Reading a nanobody interface on ADP-ribose pyrophosphatase

The target is a bacterial ADP-ribose pyrophosphatase, an enzyme that hydrolyses ADP-ribose. The site spans a patch of strands bearing hydrophobic and basic side chains, glycine- and proline-rich loops, and helical stretches with acidic residues.

Target sequence: MHPGPRRSRGAPLIVKSPAVGVGGLIIRPDGRVLVVRRAHPPGAGSWSLPGGKVRPGERLQEALRREMLEETGLSVLVGPLLDVVEVLREGFHYVVIDYLCTPLGDADMARASDDASELRWVTEQAAQSEDLGLTPEVLRVIDRGLTAWSGTLDEQD

Starting nanobody: QVQLVESGGGLVQPGGSLRLSCAASGFTFSDFAMNWYRQVPGQGLEWVTSINIVSHPNYADSVKGRFTVSRDNPKSTVSLQMNSLKPEDTGVYYCMASDEFLWDLEHWGQGTQVTVSS

Backbone model:
């Protein structure tokens, strides 16, 4: 392992291997989506999608199911890929892979973890309000997910 | 080179006001959430407030209603308006830039001293 990020700023600007994260857009049957409020600084109070880092040796869908269970208490069915967000900053390379998810059980059983202070099921309109402060990347995933979810409902009908 | 420079600290009486400013350079300011932390004498580093890339603020309970954070992306600055200051607000205030996805990516300023004393 090259310890570049743990040494002086004279090390390479980009770490040797990218870190990978997953995010889940969990949609309940009534079309509301789950957002989580971060409990801890630096982003305490900020709303986003549930998600987290992929562990070494872990497949993406395994990481996603684990993170959804840890952060929201929900077991989920993993659906289609919605977005790939590349974050390339000075000295860092991070890839976040976002999936559509549906609850396998009762969506009302969702509960916040130690890392989240609050969970909220929101409509697309509520997600777009300034009250939550969701970033454009999150709003894009929500839009794509609701579009894909609605198309699935039409095919089933 | 990444640089964050705080200013506006000083000595003020209880009930007074100060406005801190943090000037950023060497990175794409609009891509980062901006944070204020403080080092209170005899205590650890304490988060004060954050403002995300769409200017949505969040505050520690101890400062809600008294402090207001704002950002000016064209000028690459973040400001902290501190009103109704208390002796407990005494400390060194640091500006910090963070990424909402890469919590390990943090850029810190050198700090500015705020002293609230009669």
């Amino acid at each position: 392992m090259h310890p570049g990020p743990r040494r002086s700023r004279g090390a390479p600007l980009i770490v040797k291997s990218p870190a990978v994260g997953v995010g889940g857009l969990i949609i309940r049957p009534d079309g509301r989506v789950l957002v989580v409020r971060r409990a801890h600084p630096p982003g305490a109070g900020s709303w986003s999608l549930p998600g987290g880092k992929v562990r070494p040796g872990e497949r993406l869908q395994e990481a996603l199911r684990r993170e959804m269970l840890e952060e929201t208490g929900l077991s989920v069915l993993v659906g289609p890929l919605l977005d790939v967000v590349e974050v390339l900053r000075e000295g860092f390379h991070y890839v976040v892979i976002d999936y559509l998810c549906t609850p396998l059980g009762d969506a009302d059983m969702a509960r916040a973890s130690d890392d989240a202070s609050e969970l909220r099921w929101v409509t697309e309109q509520a997600a777009q309000s300034e009250d939550l402060g969701l970033t454009p990347e999150v709003l894009r995933v929500i839009d794509r997910g609701l579009t894909a979810w609605s198309g699935t409902l039409d095919e089933q009908d | 080179q990444v640089q964050l420079v705080e200013s506006g600290g000083g000595l003020v009486q209880p009930g007074g006001s100060l406005r801190l400013s943090c000037a950023a350079s060497g990175f794409t300011f609009s891509d980062f959430a901006m944070n204020w932390y403080r080092q209170v004498p005899g205590q650890g580093l304490e988060w004060v407030t954050s403002i995300n890339i769409v200017s949505h603020p969040n505050y520690a309970d101890s400062v809600k209603g008294r402090f207001t954070v704002s950002r000016d992306n064209p000028k690459s600055t973040v400001s902290l308006q501190m009103n109704s200051l208390k002796p407990e607000d005494t400390g060194v205030y640091y500006c910090m830039a963070s990424d909402e996805f890469l919590w390990d990516l943090e850029h810190w300023g050198q700090g500015t001293q705020v002293t609230v004393s009669s």

All structures and binding changes here come from computation, not experiment. Numbering runs sequentially along each chain rather than by an antibody scheme. Mutations are always in the nanobody, and each mutant is compared with the baseline, the best design so far. Initially, CDR3 covers the target's strands, CDR2 lies along target residues Asp131 to Pro136, and CDR1 meets target Arg89.

Ser50Phe/Asn52Arg/Leu105Arg is predicted to bind far more weakly than the starting design. In CDR2, Ser50 has no lasting contact, while Asn52 hydrogen-bonds to the backbone of target Gly133. In CDR3, Leu105 rests against target Arg89 and Phe92, so arginine there could bring like charges together. The mutant cannot be placed reliably, which leaves that a guess.

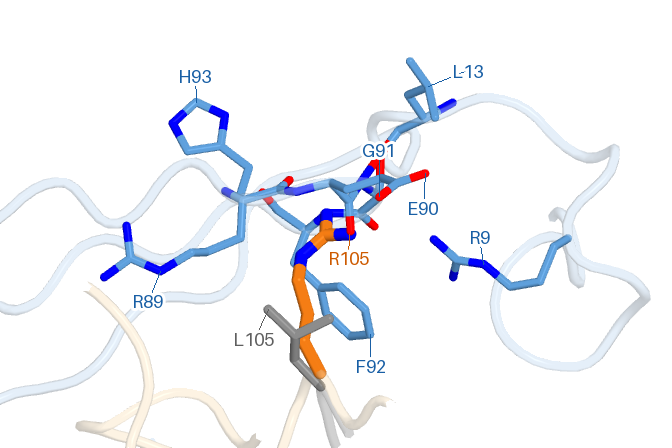
Leu105Arg overlaid on the baseline pose near target Arg89, Glu90 and Phe92, with the old side chain gray, the new one orange and target residues blue. Dashes in these pictures mark polar contacts in a single prediction; the description keeps to bonds found in a majority of the models.

Ile53Thr/Asp99Gly is also predicted to bind much more weakly. Ile53 in CDR2 touches target Thr135, and Asp99 in CDR3 forms a salt bridge with target Arg89. Threonine offers less hydrophobic surface, while glycine removes the charge and may loosen the loop. No convincing complex emerges.

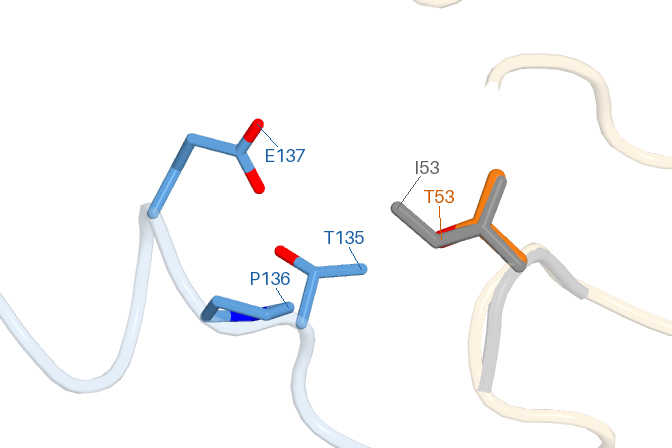
Ile53Thr overlaid on the baseline pose beside target Thr135, Pro136 and Glu137.

Leu102Ile/Glu106Gln is predicted to bind more tightly and becomes the baseline. Both positions are in CDR3. Isoleucine keeps leucine's hydrophobic partners, target Val87, Phe92 and Tyr94, and residue 106 has no steady partner either way. Target Glu90 gains packing from binder Leu105 and a hydrogen bond from binder His107, while binder Trp103 leaves target Gly43. The altered branching or the lost negative charge may let the loop settle toward Glu90.

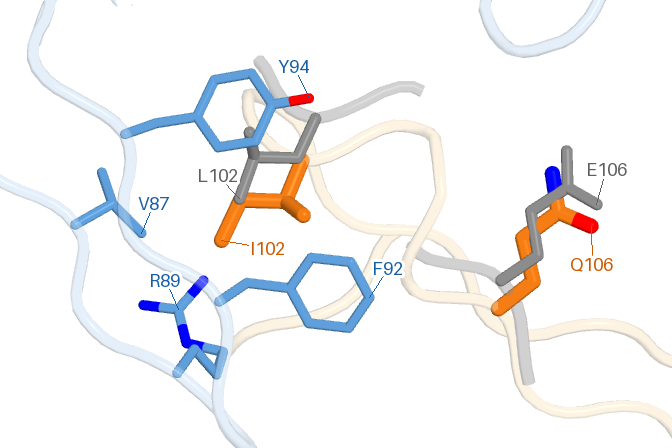
Leu102Ile/Glu106Gln with target Val87, Arg89, Phe92 and Tyr94.

With Asn52Val/Ile53Arg/Asp99Gln, predicted binding is far weaker. Valine lacks the amide that suits the backbone of target Gly133, arginine replaces a compact hydrophobic contact at target Thr135, and neutral glutamine cannot keep the salt bridge to target Arg89. Any of these could explain why the mutant finds no dependable position.

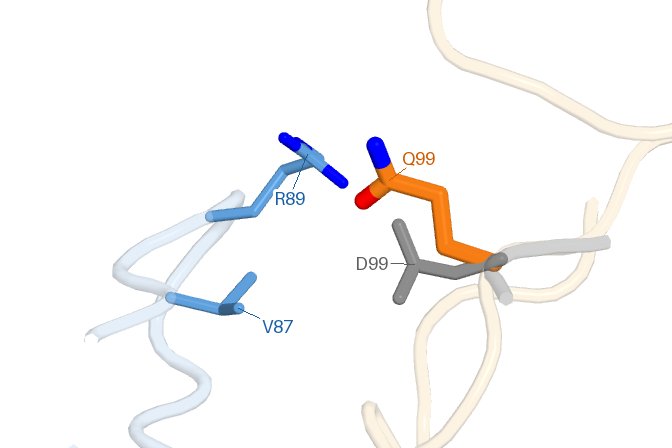
Asp99Gln overlaid on the baseline pose near target Val87 and Arg89.

Asp99Val/Trp103Glu is predicted to bind more weakly. Valine still touches target Arg89, but without charge pairing. In the same loop, Trp103 lay against target Arg38, and glutamate makes no lasting contact despite its complementary charge. Binder Phe101 also loses target Val85 and Val87, and binder Leu105 loses target Glu90, suggesting that the disturbance spreads along CDR3.

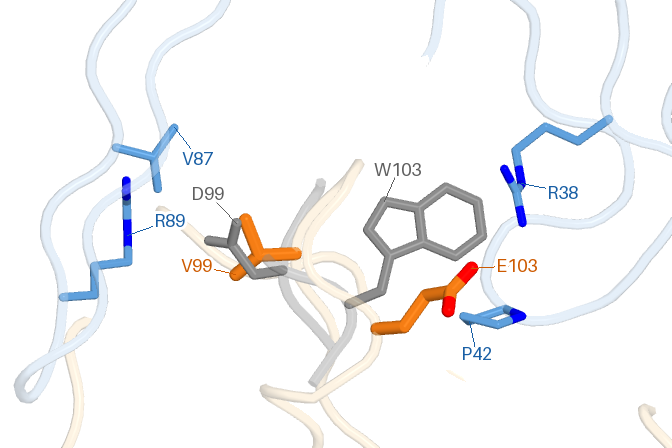
Asp99Val/Trp103Glu with target Arg38, Pro42, Val87 and Arg89.

For His56Ser/Trp103Phe, the prediction is much weaker binding. His56 in CDR2 hydrogen-bonds to the target's Asp131 backbone and lies against its Leu132 and Gly133. Serine may be too short to do both, and phenylalanine offers target Arg38 a smaller ring. The mutant's placement is too uncertain to check either idea.

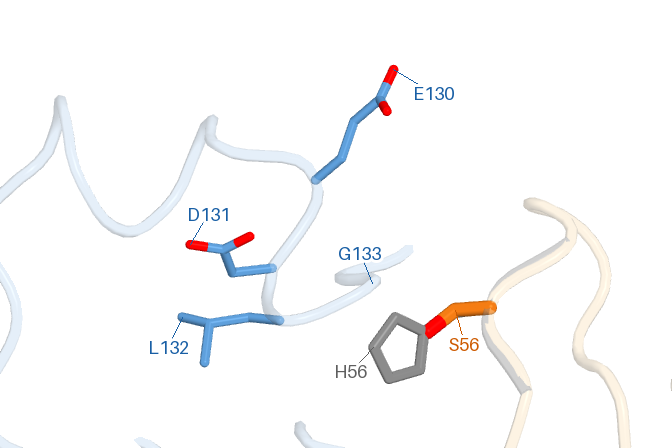
His56Ser overlaid on the baseline pose along target Glu130 to Gly133.

Phe27Met/Ile102Val is predicted to bind far more weakly. Phe27 in CDR1 only grazes target Glu90, but an aromatic residue here often supports the loop's fold. Valine takes a carbon away from the contact with target Val87, Phe92 and Tyr94. No trustworthy complex results, and the contacts alone hardly explain so large a drop.

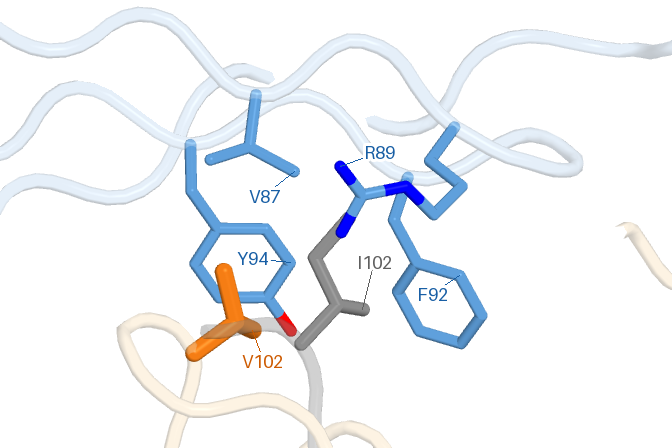
Ile102Val with target Val87, Arg89, Phe92 and Tyr94.

Phe27Met/Phe32Thr/Ser98Thr is likewise expected to bind much more weakly. Besides changing Phe27 again, it removes the CDR1 ring at position 32 that leans on target Arg89, a favorable kind of partner for arginine's flat, charged end. Ser98 in CDR3 merely brushes target Pro42. Without a reliable pose, I suspect the lost rings but cannot separate the three changes.

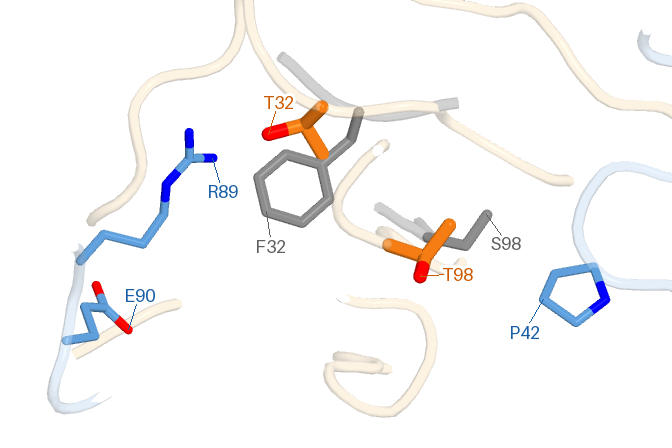
Phe32Thr/Ser98Thr with target Pro42, Arg89 and Glu90.

Much weaker binding is predicted for Asp99Gln/Phe101Tyr. The charge facing target Arg89 disappears again. Phe101 in CDR3 sits among target Val85, Val87, Val96 and Glu137, where an added hydroxyl may be hard to fit, although no clear binding arrangement emerges to confirm this.

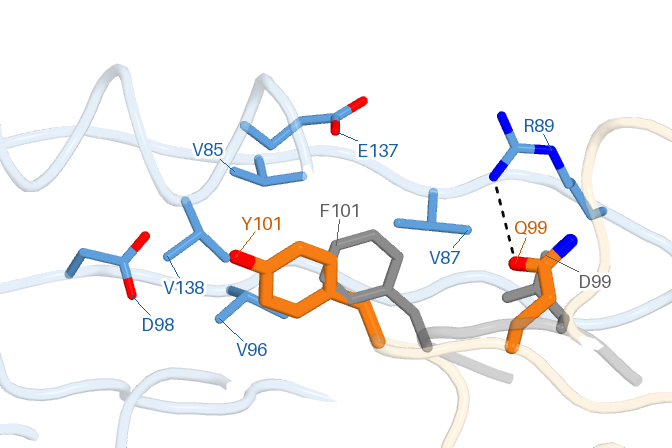
Asp99Gln/Phe101Tyr with target Val85, Val87, Arg89, Val96 and Glu137.

Phe27Ser/Asn52Ser is predicted to bind far more weakly too. Position 27 has little target contact to lose, so any cost there is probably to CDR1's shape. Serine at 52 can hydrogen-bond, but may not reach the backbone of target Gly133. Where this mutant would sit is unresolved.

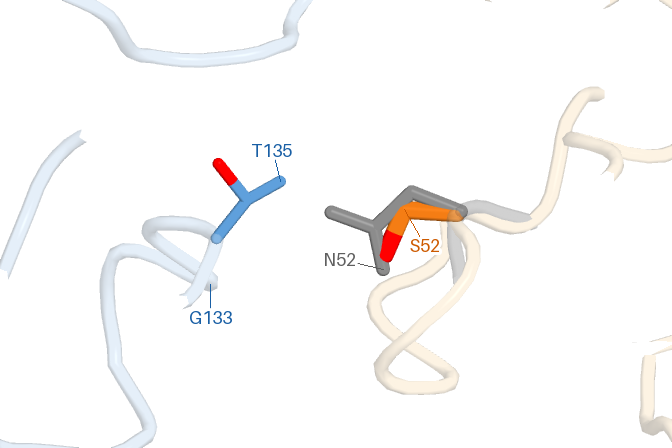
Asn52Ser overlaid on the baseline pose near target Gly133 and Thr135.

Ala33Trp/Phe101His is predicted to bind more tightly, and both mutations carry forward. Ala33 in CDR1 had no steady contact, whereas tryptophan reaches target Gly43 and Ser46. His101 keeps target Val87 and Val96, exchanges target Val85 for Tyr94, and hydrogen-bonds to target Glu137. A small polar ring seems to suit this border between hydrophobic and acidic surface, though the new CDR1 packing may contribute as well.

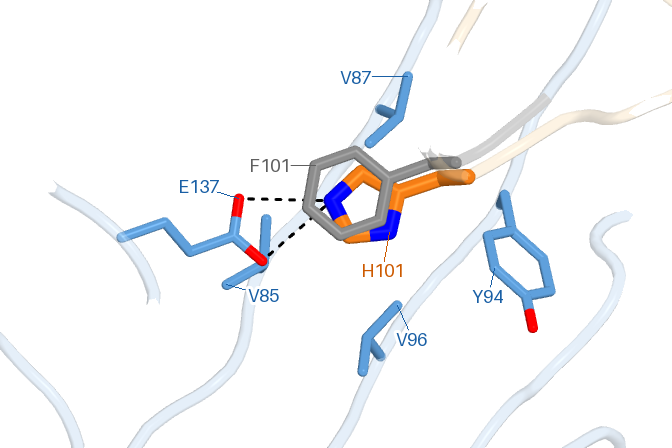
Phe101His with target Val85, Val87, Tyr94, Val96 and Glu137.

Val54His/Glu100Lys is predicted to bind much more weakly. In the baseline, Val54 in CDR2 touches target Gly133, and Glu100 in CDR3 lies near the like-charged target Glu137. Lysine could in principle pair with that glutamate, but the modelled nanobody docks differently. His54 now meets target Asp154, and Lys100 lies against target Ser150 with a hydrogen bond between their backbones. The bulkier histidine may fit poorly at the original site.

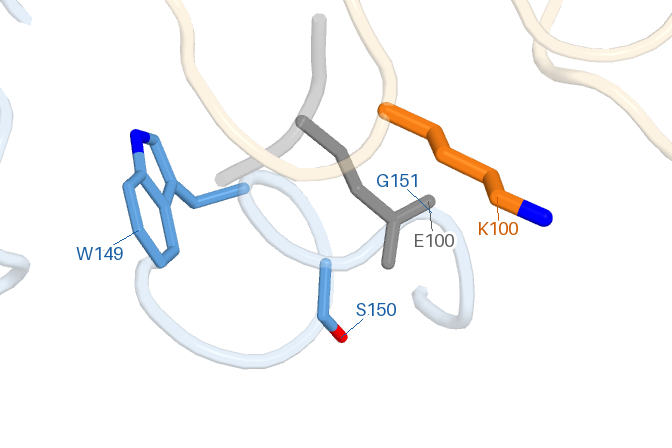
Glu100Lys near target Trp149, Ser150 and Gly151, with the baseline nanobody overlaid on the mutant's pose.

With Phe32Lys/Leu105Phe, the nanobody is expected to bind far more weakly. Lysine puts a positive charge where a ring met target Arg89. Phenylalanine may crowd the space that Leu105 fills between target Arg89, Glu90 and Phe92. Both ideas rest on the baseline, since the mutant has no credible placement.

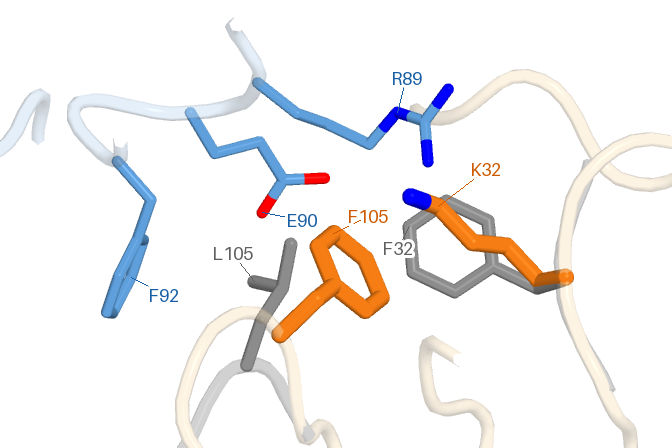
Phe32Lys/Leu105Phe overlaid on the baseline pose near target Arg89, Glu90 and Phe92.

Glu100Asn/Asp104Ser is predicted to bind much more weakly. Asparagine should ease repulsion from target Glu137. Asp104 in CDR3, which paired with target Lys53 in the starting design, rests on target Phe92 in this baseline, and serine might lose that contact. The mutant yields no reliable complex, which these contacts do not readily explain.

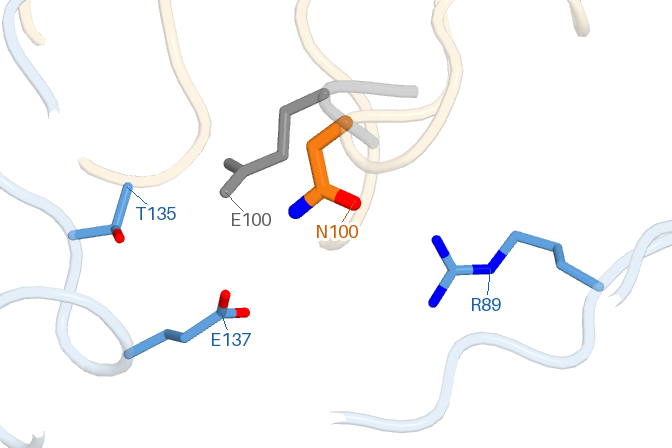
Glu100Asn overlaid on the baseline pose near target Arg89, Thr135 and Glu137.

Tighter binding is predicted for Asp31Pro/Glu100Pro/Asp104Glu, which becomes the baseline. Pro31 in CDR1 gives up a salt bridge to target Arg89 but stays against it. Pro100 makes no steady contact and removes the negative charge near target Glu137, while Glu104 still touches target Phe92. Since Glu100Asn also removed that charge, the difference may lie in proline stiffening the loops or in keeping an acid at 104.

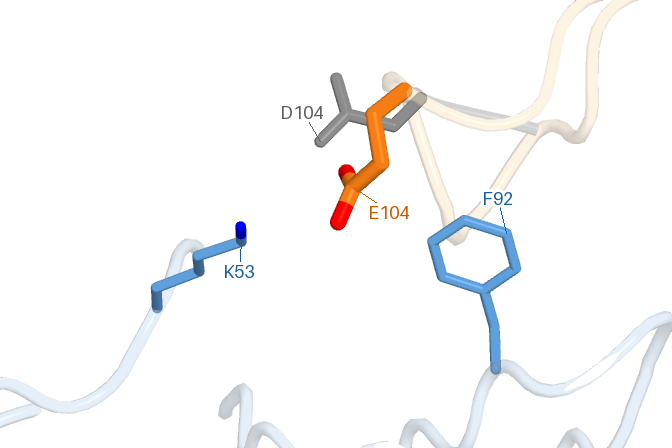
Asp104Glu with target Lys53 and Phe92.

Trp33Met/Ser98Thr is predicted to bind more tightly and is kept. Methionine retains target Gly43 but loses Ser46, and Thr98, like serine, only skims target Pro42. Elsewhere, binder His56 gains packing with target Asp131, as does binder Trp103 with target Arg38. A slimmer, flexible side chain at 33 may help the neighboring loops settle. Ser98Thr also appeared in a mutant predicted to be much weaker, a reminder not to judge one mutation by its group.

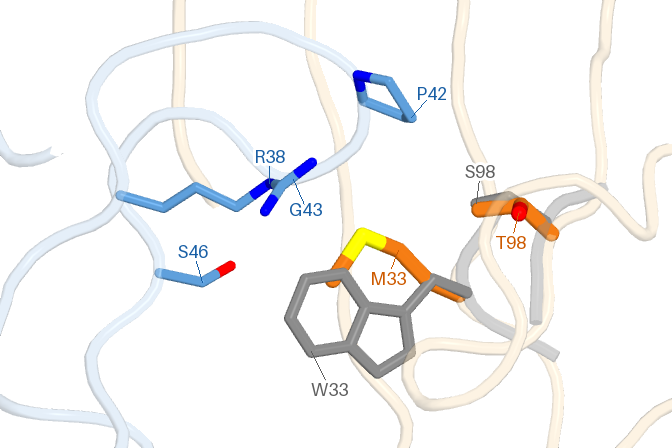
Trp33Met/Ser98Thr with target Arg38, Pro42, Gly43 and Ser46.

Gly26Asp/Asn58Thr/Trp103Thr is predicted to bind more weakly. Position 26 in CDR1 has no steady contact before or after. In CDR2, Thr58 stays on target Gly45 but trades a hydrogen bond to target Arg37 for one to the target's Ala44 backbone. Thr103 keeps target Pro42 and loses Arg38 and Gly43. Binder Met33 gains target Pro42, while binder Lys64 comes near the like-charged target Arg37. Losing tryptophan's broad face plausibly accounts for part of the cost.

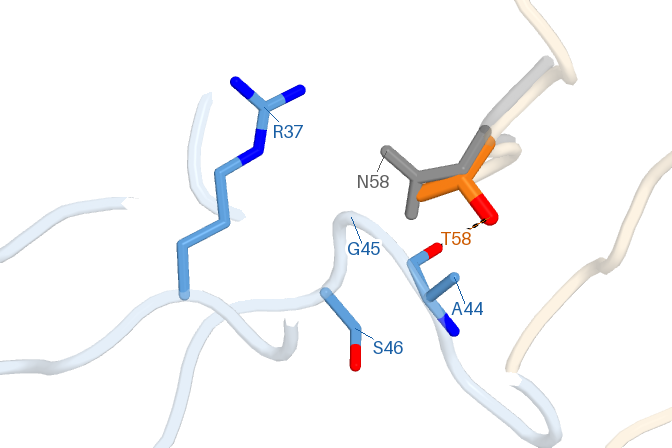
Asn58Thr with target Arg37, Ala44, Gly45 and Ser46.

The best design overall is Asp31Pro/Ala33Met/Ser98Thr/Glu100Pro/Phe101His/Leu102Ile/Asp104Glu/Glu106Gln. It is predicted to bind far more tightly than the starting nanobody, and its interface is modelled with confidence.

Final sequence: QVQLVESGGGLVQPGGSLRLSCAASGFTFSPFMMNWYRQVPGQGLEWVTSINIVSHPNYADSVKGRFTVSRDNPKSTVSLQMNSLKPEDTGVYYCMATDPHIWELQHWGQGTQVTVSS

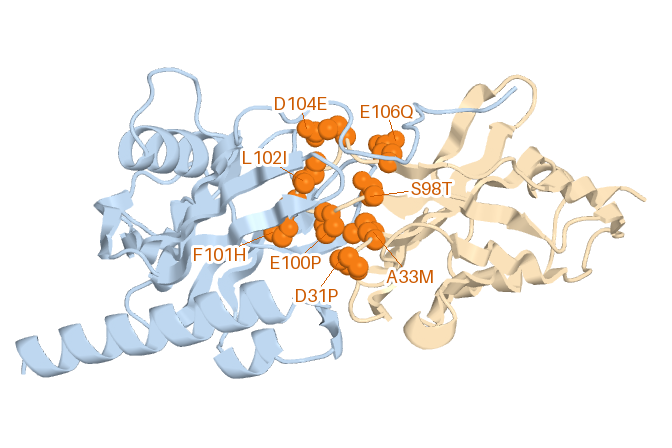
The final complex, with the target pale blue, the nanobody pale orange and side chains that differ from the start as orange spheres.

The predictions favor a binder that surrounds target Arg89 with an acid at 99, an aromatic ring at 32 and leucine at 105. They favor isoleucine at 102 against target Val87, Phe92 and Tyr94, with glutamate at 104 alongside, histidines at 101 and 107 to hydrogen-bond with target Glu137 and Glu90, and tryptophan at 103 across target Arg38, Pro42 and Gly43. Methionine at 33 and prolines at 31 and 100 fit this arrangement. In CDR2, they favor Asn52 and His56 for hydrogen bonds to the target's backbone, Asn58 for target Arg37, and compact hydrophobic residues at 53 and 54.

They argue against neutralizing binder Asp99, shrinking binder Trp103, replacing binder Phe27 or Asn52, or placing positive charge beside target Arg89. Every mutant changes several residues at once, so each of these preferences is an inference from combinations.